# A nanobody against a response regulator from Mailhella: substitutions at the predicted interface

Target sequence: MEALVITPRPDFWDALRPAFAAHEASLRCVPTLEEGYALLRTSRFDLALLDLDVDTDALRKAAIGVLSINAMVNMASVCGMGEEKFHSAMEGLGLIMDLPRTPDEADIGRLLEALRVIMG

Starting nanobody sequence: QVQLQESGGGLEQAGDSLRLSCAASGLTTRDSADGWFRQAPGKEREFVAYILVSNGRTYYTNSVKGRFTISRDNAKNTVYLQMNSLKPEDTAVYYCARMVPRESDDGYRVEEYWGQGTQVTVSS

Predicted complex (target, then binder):
């Protein structure tokens, strides 16, 4: 299982590599949407993590950009917007979860277990 | 080679319903996705809906959720977009699309196939 992480803070995600590895997952970090989109065109990912410091409209646009390249990639956001706001803002785009702004090992575990259930 | 042909577009009044069809020729893989995009004059083409072939999961842009339904008839290799409660802002050319992942000696890529588009116009 491989995750693409689009993030301005790769060191934060590097610290979480053991949590991903505990669930037999690896990650690649890229700093921009453009680089993320380029990788999505040429490499297989099971998950795209959108760790973007943007408003909900820009986050929706980013998610639509992922779907426009590969509708089969699962997505999650890292905004900490809460269940009600997440459903209102991101409903219909197939995002599986919104993580807290500073996710921990338990958050990663819940995400990757949910992803495995979806992938079957 | 995949070829896509949309049909069912037309002129409707606000509140009306319309069903678009997309007939596809060529093999459908388990890992492909079928969808609809739309482009209004002067705007970028935008995502409307997708359906995954493998498990039937659907995705919708927020402005159409609850009003539009994507579905697929596997026997006919046809994708539908049922559009209810039409609004003037739904006016656009609607494009059918299929995404097919491929792995070859050159590596992994997703191939995109597009129809020619069908016009939907909704008057107030």
């Amino acid at each position: 299982m491989e995750a693409l992480v689009i993030t301005p803070r790769p060191d934060f995600w590097d610290a979480l590599r053991p949590a991903f590895a505990a669930h037999e997952a690896s990650l690649r970090c890229v700093p921009t949407l453009e680089e993320g989109y380029a990788l999505l065109r040429t490499s297989r990912f099971d998950l795209a993590l959108l760790d973007l410091d943007v408003d909900t409209d820009a986050l929706r646009k980013a998610a639509i950009g992922v779907l426009s390249i590969n509708a089969m990639v699962n997505m999650a956001s890292v905004c900490g917007m809460g269940e009600e706001k997440f459903h209102s803002a991101m409903e219909g785009l197939g995002l599986i979860m919104d993580l807290p702004r500073t996710p921990d090992e338990a958050d990663i575990g819940r995400l990757l277990e949910a992803l495995r259930v979806i992938m079957g | 080679q995949v070829q896509l042909q949309e049909s069912g577009g037309g002129l409707e009044q606000a509140g009306d319903s319309l069903r678009l069809s997309c007939a596809a020729s060529g093999l459908t893989t388990r890992d492909s996705a079928d969808g609809w995009f739309r482009q209004a004059p002067g705007k970028e083409r935008e995502f409307v809906a997708y359906i995954l072939v493998s498990n039937g999961r659907t995705y919708y842009t927020n402005s159409v959720k609850g009003r539009f339904t994507i579905s697929r008839d596997n026997a006919k290799n046809t994708v539908y977009l049922q559009m209810n409660s039409l609004k003037p802002e739904d006016t656009a050319v609607y494009y059918c699309a299929r995404m097919v992942p491929r792995e070859s000696d050159d590596g992994y890529r997703v191939e995109e196939y597009w129809g020619q588009g069908t016009q939907v116009t909704v008057s107030s």

The target is a response regulator from Mailhella, possibly one domain of a longer protein; such proteins relay signals in bacteria. The binder is a nanobody of 124 residues, numbered sequentially along the chain shown. All structures and binding outcomes described here are computed predictions, and none has been measured.

In the starting model, the nanobody covers a mixed surface. At its centre is the target stretch from Ile64 to Met72, where a helix runs into a loop. The binder's Met99, in CDR3, lies across Ser68 to Met72, while its Phe47 and Tyr59 reach Leu67. On one side, the binder's Tyr108 sits against the target's Thr42, Ser43 and Arg44 and shares a hydrogen bond with Asn70. On the other, Tyr59, Tyr60 and Lys65 meet the target loop from Glu91 to Gly94. Smaller contacts come from Tyr50 on Ala71, Leu52 and Pro101 on Met72, and Val110 on Asn70.

## Substitutions along the interface

### Y59F with Y108N

This variant changes one tyrosine in CDR2 and one in CDR3, and it ranks far lower than the parent, the starting design. Tyr59 had rested on the target's Leu67, Leu93 and Gly94, and Tyr108 on Thr42, Ser43 and Arg44. Neither replacement is placed with confidence. Asn108 is smaller and has no aromatic ring, which may weaken that edge, but the pair does not show which substitution matters.

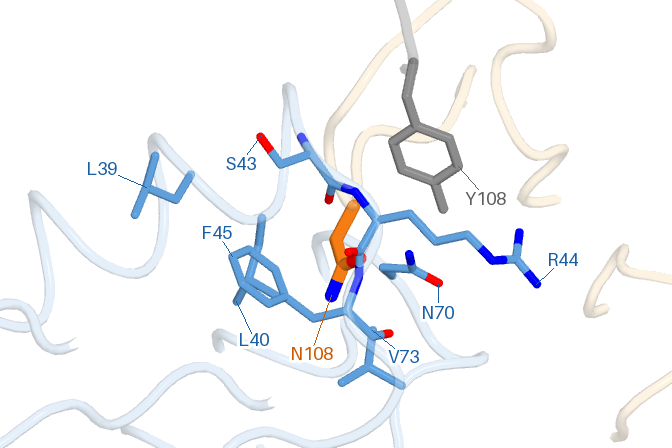
Close-up of Y108N laid onto the earlier design's pose, with the old side chain gray, the new one orange and target residues, including Ser43, Arg44 and Asn70, blue. Throughout, dashed lines are the polar contacts of just the one model drawn; only those that persist from model to model count as bonds in the text.

### Y59D

With Y59D alone in CDR2, predicted binding is greatly reduced, and the parent is kept. Tyrosine had covered Leu67, Leu93 and Gly94 of the target; the model gives aspartate no dependable position there. A small, charged side chain is probably a poor partner for two leucines.

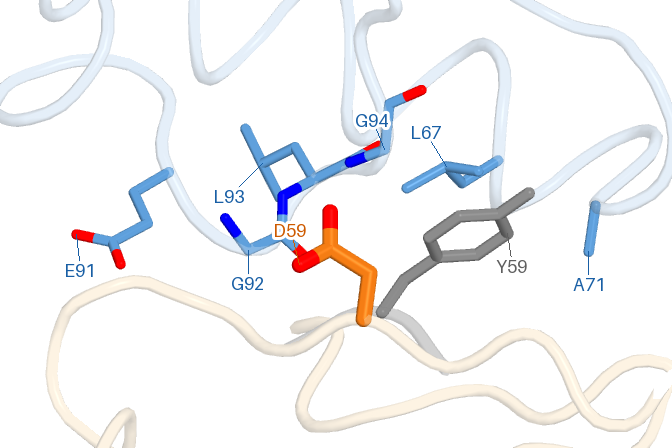
Close-up of Y59D laid onto the earlier design's pose, with Leu67, Leu93 and Gly94 among the target residues.

### V53L with M99R

V53L in CDR2 and M99R in CDR3 together make the variant rank far below the parent, which stays in place. Val53 had no steady contact to lose, whereas Met99 spanned the target from Ser68 to Met72. Arginine's positive charge may fit that largely uncharged stretch badly, though V53L was changed too.

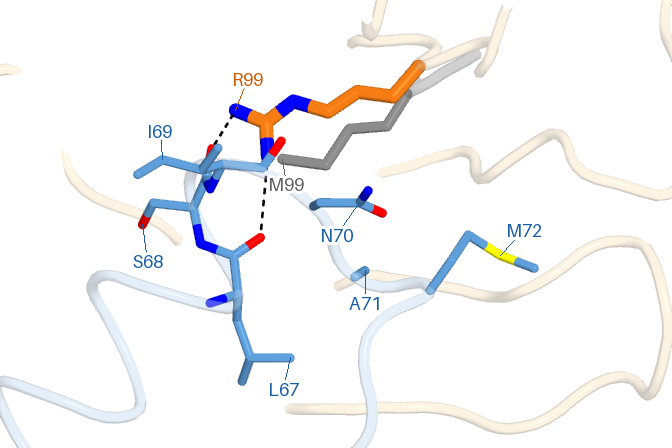
Close-up of M99R, with target residues Leu67 to Met72.

### A33V with Y59T

Predicted affinity falls sharply when A33V in CDR1 is joined to Y59T in CDR2, so neither is carried forward. Ala33 had only grazed the target's Ala71 and Met72, while Tyr59 held Leu67, Leu93 and Gly94. Threonine offers much less surface than tyrosine, a likely handicap here, but the effect of A33V cannot be separated out.

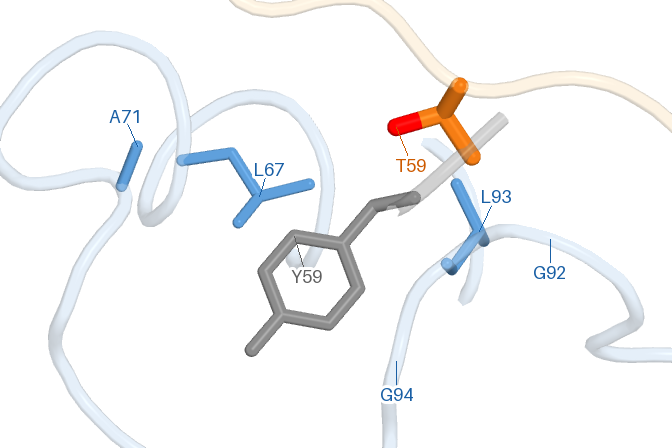
Close-up of Y59T, with Leu67, Leu93 and Gly94 among the target residues.

### Y50R with L52P

Both substitutions fall in CDR2, and the variant ranks far lower; the parent remains the starting design. Tyr50 had packed against the target's Ala71 and Leu52 against Met72, and neither contact can be relied on afterwards. Exchanging an aromatic ring for a charged chain, and leucine for rigid proline, could each do harm.

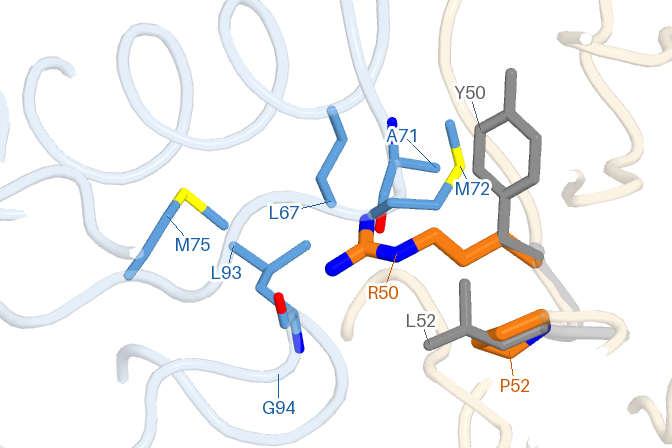
Close-up of Y50R and L52P laid onto the earlier design's pose, with Ala71 and Met72 among the target residues.

### E112I

E112I, near the end of CDR3, ranks higher than the parent and becomes the new parent. Glu112 only brushed the target's Ser68 and Ile69, and Ile112 does the same. The contact list therefore does not explain the gain, although an uncharged, greasy side chain plausibly suits a place beside Ile69 better than a charged one.

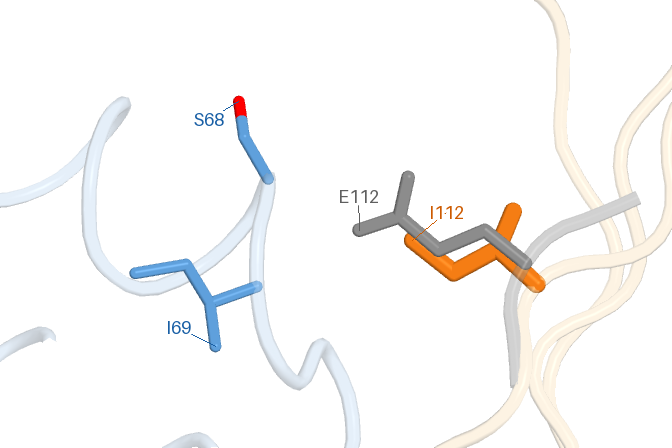
Close-up of E112I, with target residues Ser68 and Ile69.

### T58S with M99V

Now built on the Ile112 parent, T58S in CDR2 and M99V in CDR3 leave predicted binding much reduced, and the parent stands. Thr58 made only marginal contact with the target's Gly92. Met99 had much more to lose, along Ser68 to Met72, and valine may simply be too short to cover the same ground.

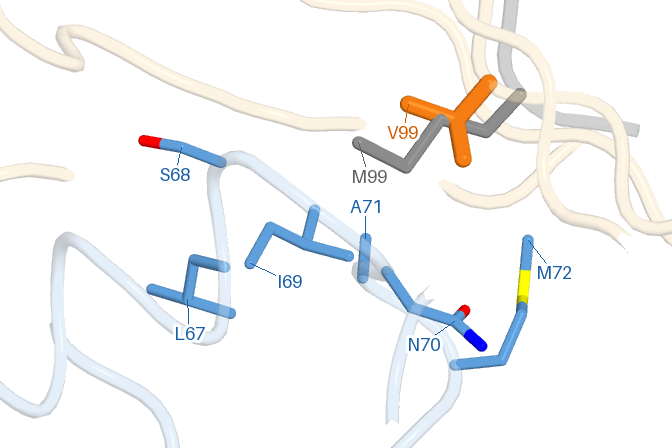
Close-up of M99V, with target residues Leu67 to Met72.

### V53W with P101F

The variant carrying V53W in CDR2 and P101F in CDR3 ranks far lower, and the parent is unchanged. Val53 had no lasting target contact; Pro101 packed on Met72. Both replacements are large aromatics, so crowding is a reasonable suspicion, but the model offers no trustworthy arrangement to confirm it.

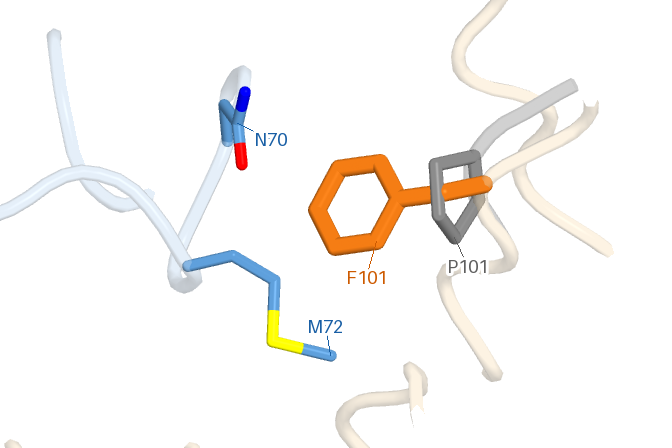
Close-up of P101F, with target residues Asn70 and Met72.

### Y59L with Y108L

Replacing both tyrosines with leucine, in CDR2 and CDR3, lowers predicted affinity by a large margin, and the parent is retained. Tyr59 had covered Leu67, Leu93 and Gly94 of the target, while Tyr108 had combined packing on Thr42, Ser43 and Arg44 with a hydrogen bond to Asn70. Leucine is greasy but not aromatic, and its side chain cannot hydrogen-bond. Which loss weighs more is unresolved.

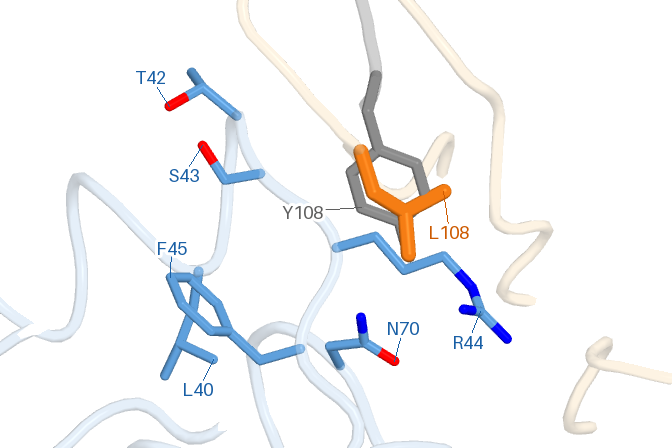
Close-up of Y108L laid onto the earlier design's pose, with Thr42, Ser43, Arg44 and Asn70 among the target residues.

### R57E with Y108R

R57E in CDR2 and Y108R in CDR3 together rank far below the parent, and neither is kept. Arg57 had lightly touched the target's Asn74, Gly94 and Ile118; Tyr108 held the Thr42 to Arg44 edge and Asn70. Arg108 would bring positive charge towards the target's own Arg44, a probable source of repulsion, though R57E also reverses a charge.

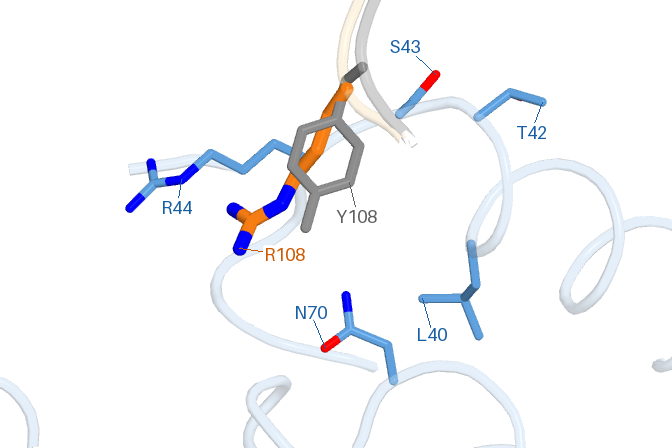
Close-up of Y108R laid onto the earlier design's pose, with Thr42, Ser43, Arg44 and Asn70 among the target residues.

### V110T

For V110T in CDR3, predicted binding is strongly reduced, so Val110 stays. In the parent it packs on the target's Asn70, a contact the model cannot place securely for threonine. The two side chains are close in size, which points to the added polarity as the likely problem, yet one contact hardly accounts for so large a drop.

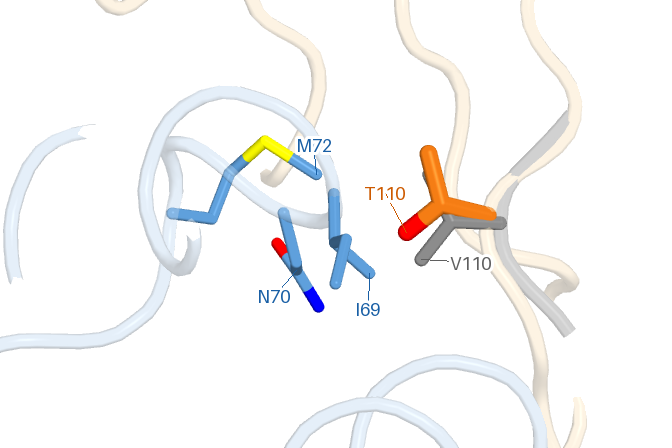
Close-up of V110T laid onto the earlier design's pose, with target residues Ile69, Asn70 and Met72.

### Y108V

Y108V, tested alone in CDR3, ranks far lower than the parent, which keeps its tyrosine. This isolates the position: losing Tyr108 is enough to undo the prediction. Valine is smaller, nonpolar and without a ring, so it probably cannot replace both the packing on Thr42, Ser43 and Arg44 and the hydrogen bond to the target's Asn70.

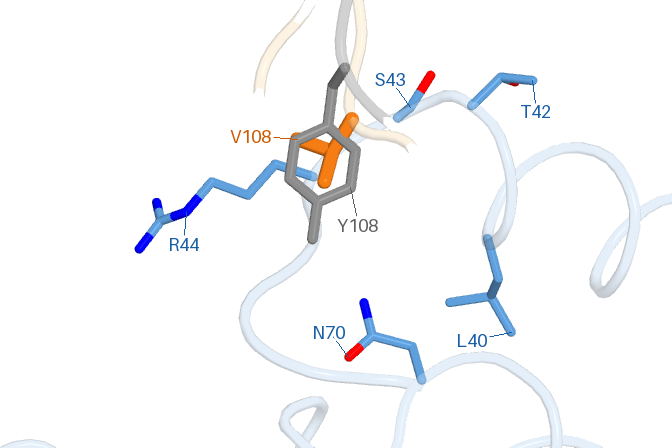
Close-up of Y108V laid onto the earlier design's pose, with Thr42, Ser43, Arg44 and Asn70 among the target residues.

### M99R with S104G

With M99R and S104G, both in CDR3, predicted affinity again decreases greatly, and the parent holds. Ser104 had no steady contact with the target, while Met99 lay over Ser68 to Met72. Arginine at 99 has now failed with two different partners, which strengthens the suspicion that a positive charge is unwelcome there without proving it.

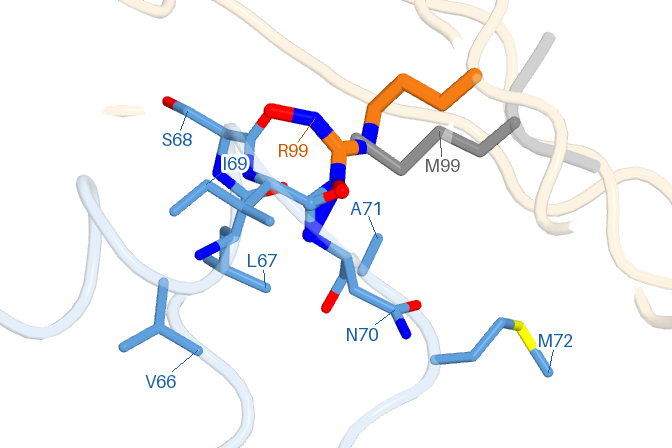
Close-up of M99R, with target residues Val66 to Met72.

### D31Y

D31Y, in CDR1, ranks far lower, and Asp31 is retained. In the parent this residue only skims the target's Met72, so the contacts do not explain such a large loss. The substitution removes a negative charge and adds a bulky ring, and either could matter.

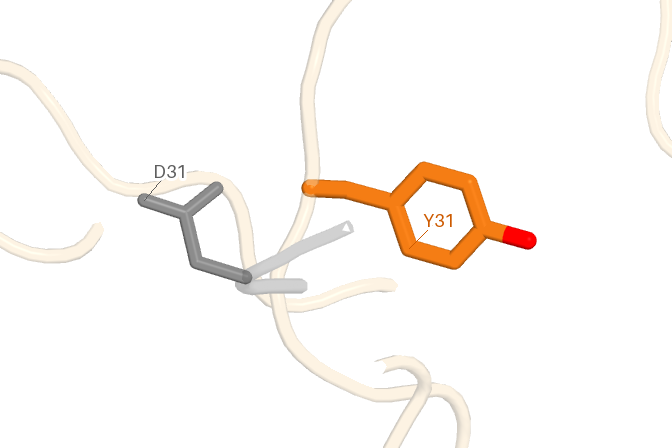
Close-up of D31Y laid onto the earlier design's pose, where no target residue is close enough to be drawn.

### Y59F with R102L

Y59F in CDR2 and R102L in CDR3 improve predicted binding, and both enter the new parent beside Ile112. Phe59 still packs on the target's Leu67 and Gly94, though no longer on Leu93. Residue 102 has no steady contact before or after, and Met99 loses Ser68. The contacts thus fail to explain the gain, but they suggest that an aromatic ring at 59 suffices.

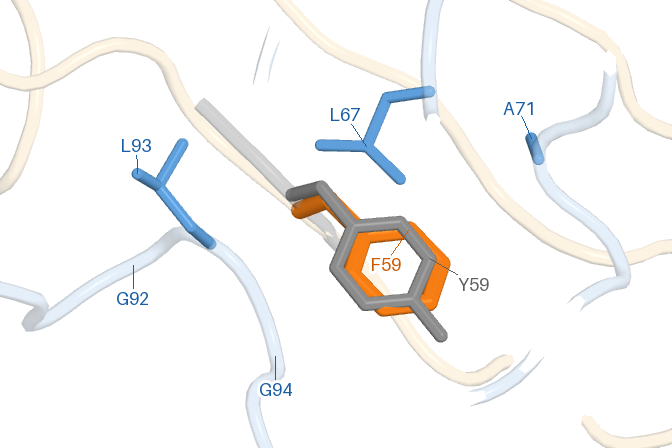
Close-up of Y59F, with Leu67, Leu93 and Gly94 among the target residues.

### F59Y with G107S

Returning residue 59 to tyrosine while adding G107S in CDR3 gives a variant that ranks lower, and the parent keeps Phe59 and Gly107. Tyr59 holds the same target residues, Leu67 and Gly94, and Ser107 touches nothing steadily. Elsewhere, Val110 gains a backbone hydrogen bond with the target's Arg41, but Leu52 loses Ala71 and Arg57 loses its hydrogen bond to the backbone of Gly94. Those CDR2 losses may underlie the result; neither substitution can be singled out.

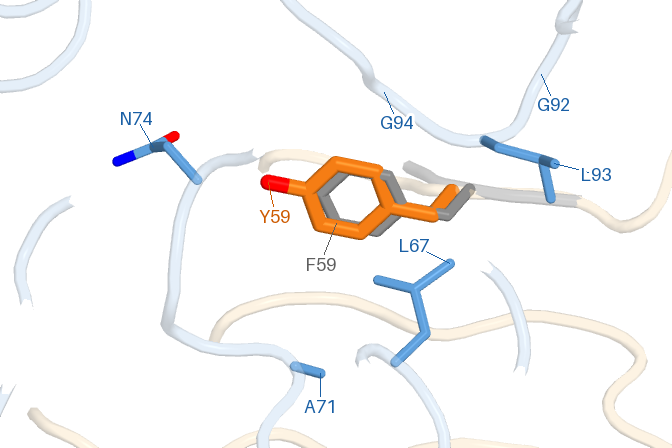
Close-up of F59Y, with Leu67, Asn74 and Gly94 among the target residues.

### M99Q with P101A

M99Q and P101A, both in CDR3, rank higher together and are carried into the new parent. Met99 had packed on Ile69 to Met72; Gln99 instead hydrogen-bonds to the backbone of the target's Leu67, Ser68 and Ala71, while still packing on Asn70 and Met72. Ala101 only grazes Met72, where Pro101 had packed. Binder Asp31 also gains a salt bridge with Arg44, and Val110 a backbone hydrogen bond with Arg41. Glutamine's uncharged polarity probably helps, though the credit is shared.

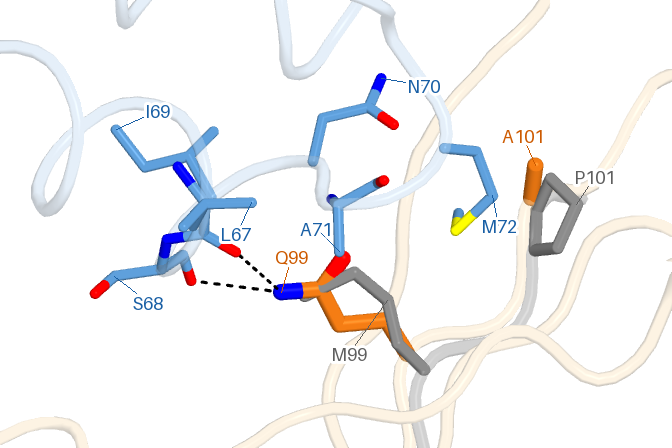
Close-up of M99Q and P101A, with target residues Leu67 to Met72.

### D31R with S32Y

D31R and S32Y, neighbours in CDR1, reduce predicted binding, and the parent is not replaced. Asp31 had formed a salt bridge with the target's Arg44; Arg31 puts like charge beside it, although it packs on Arg44 and Met72. Tyr32 touches Met72 no more than Ser32 did. Ala101 gains packing on Met72 as Gln99 loses it. Repulsion at Arg44 is the likeliest reason, with S32Y a possible contributor.

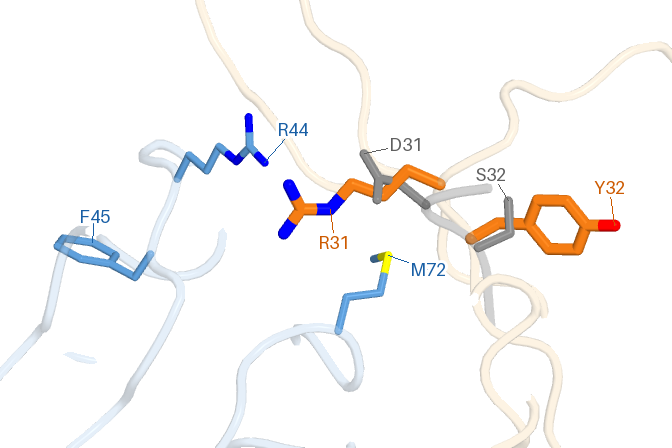
Close-up of D31R and S32Y, with target residues Arg44, Phe45 and Met72.

## The final design

The best design overall carries Y59F, M99Q, P101A, R102L and E112I, and ranks far higher than the starting nanobody. Its interface is modelled with confidence.

Final nanobody sequence: QVQLQESGGGLEQAGDSLRLSCAASGLTTRDSADGWFRQAPGKEREFVAYILVSNGRTFYTNSVKGRFTISRDNAKNTVYLQMNSLKPEDTAVYYCARQVALESDDGYRVEIYWGQGTQVTVSS

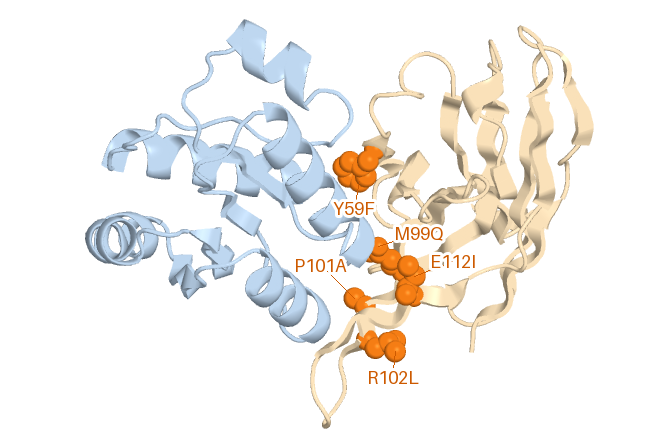
The whole final complex, with the target pale blue, the binder pale orange and the side chains that differ from the start shown as orange spheres.

## What this target wants from a binder

The predictions favor a binder anchored on the target's Leu67 to Met72 stretch and supported on both flanks. Position 108 is the clearest requirement. Tyrosine serves Thr42, Ser43, Arg44 and Asn70 together, and valine alone is enough to lose the prediction; asparagine, leucine and arginine also fail, each alongside another substitution.

Position 59 calls for an aromatic ring over Leu67 and Gly94. Phenylalanine appears in an improved design, aspartate fails alone, and threonine and leucine fail in pairs. Whether phenylalanine truly surpasses tyrosine remains open, because both comparisons involved a second change.

Position 99 favors a side chain that is long enough to span the central stretch but carries no charge. Glutamine, which can hydrogen-bond to the target's backbone, does best in combination, while arginine and valine appear only in failed pairs. At 101, small alanine is accepted and bulky phenylalanine is suspect, again without an isolated test.

Valine at 110 should stay, since even threonine is costly. Aspartate at 31 is also worth keeping: in the final model it pairs with Arg44, as does the binder's Glu103, so added positive charge near that arginine is best avoided. At 112, isoleucine is preferred to glutamate.

Tyr50 and Leu52 are sensible to preserve on Ala71 and Met72, though they were only changed together. Phe37, Phe47, Tyr60 and Lys65 also contribute modelled contacts, but none was varied, so their importance is untested.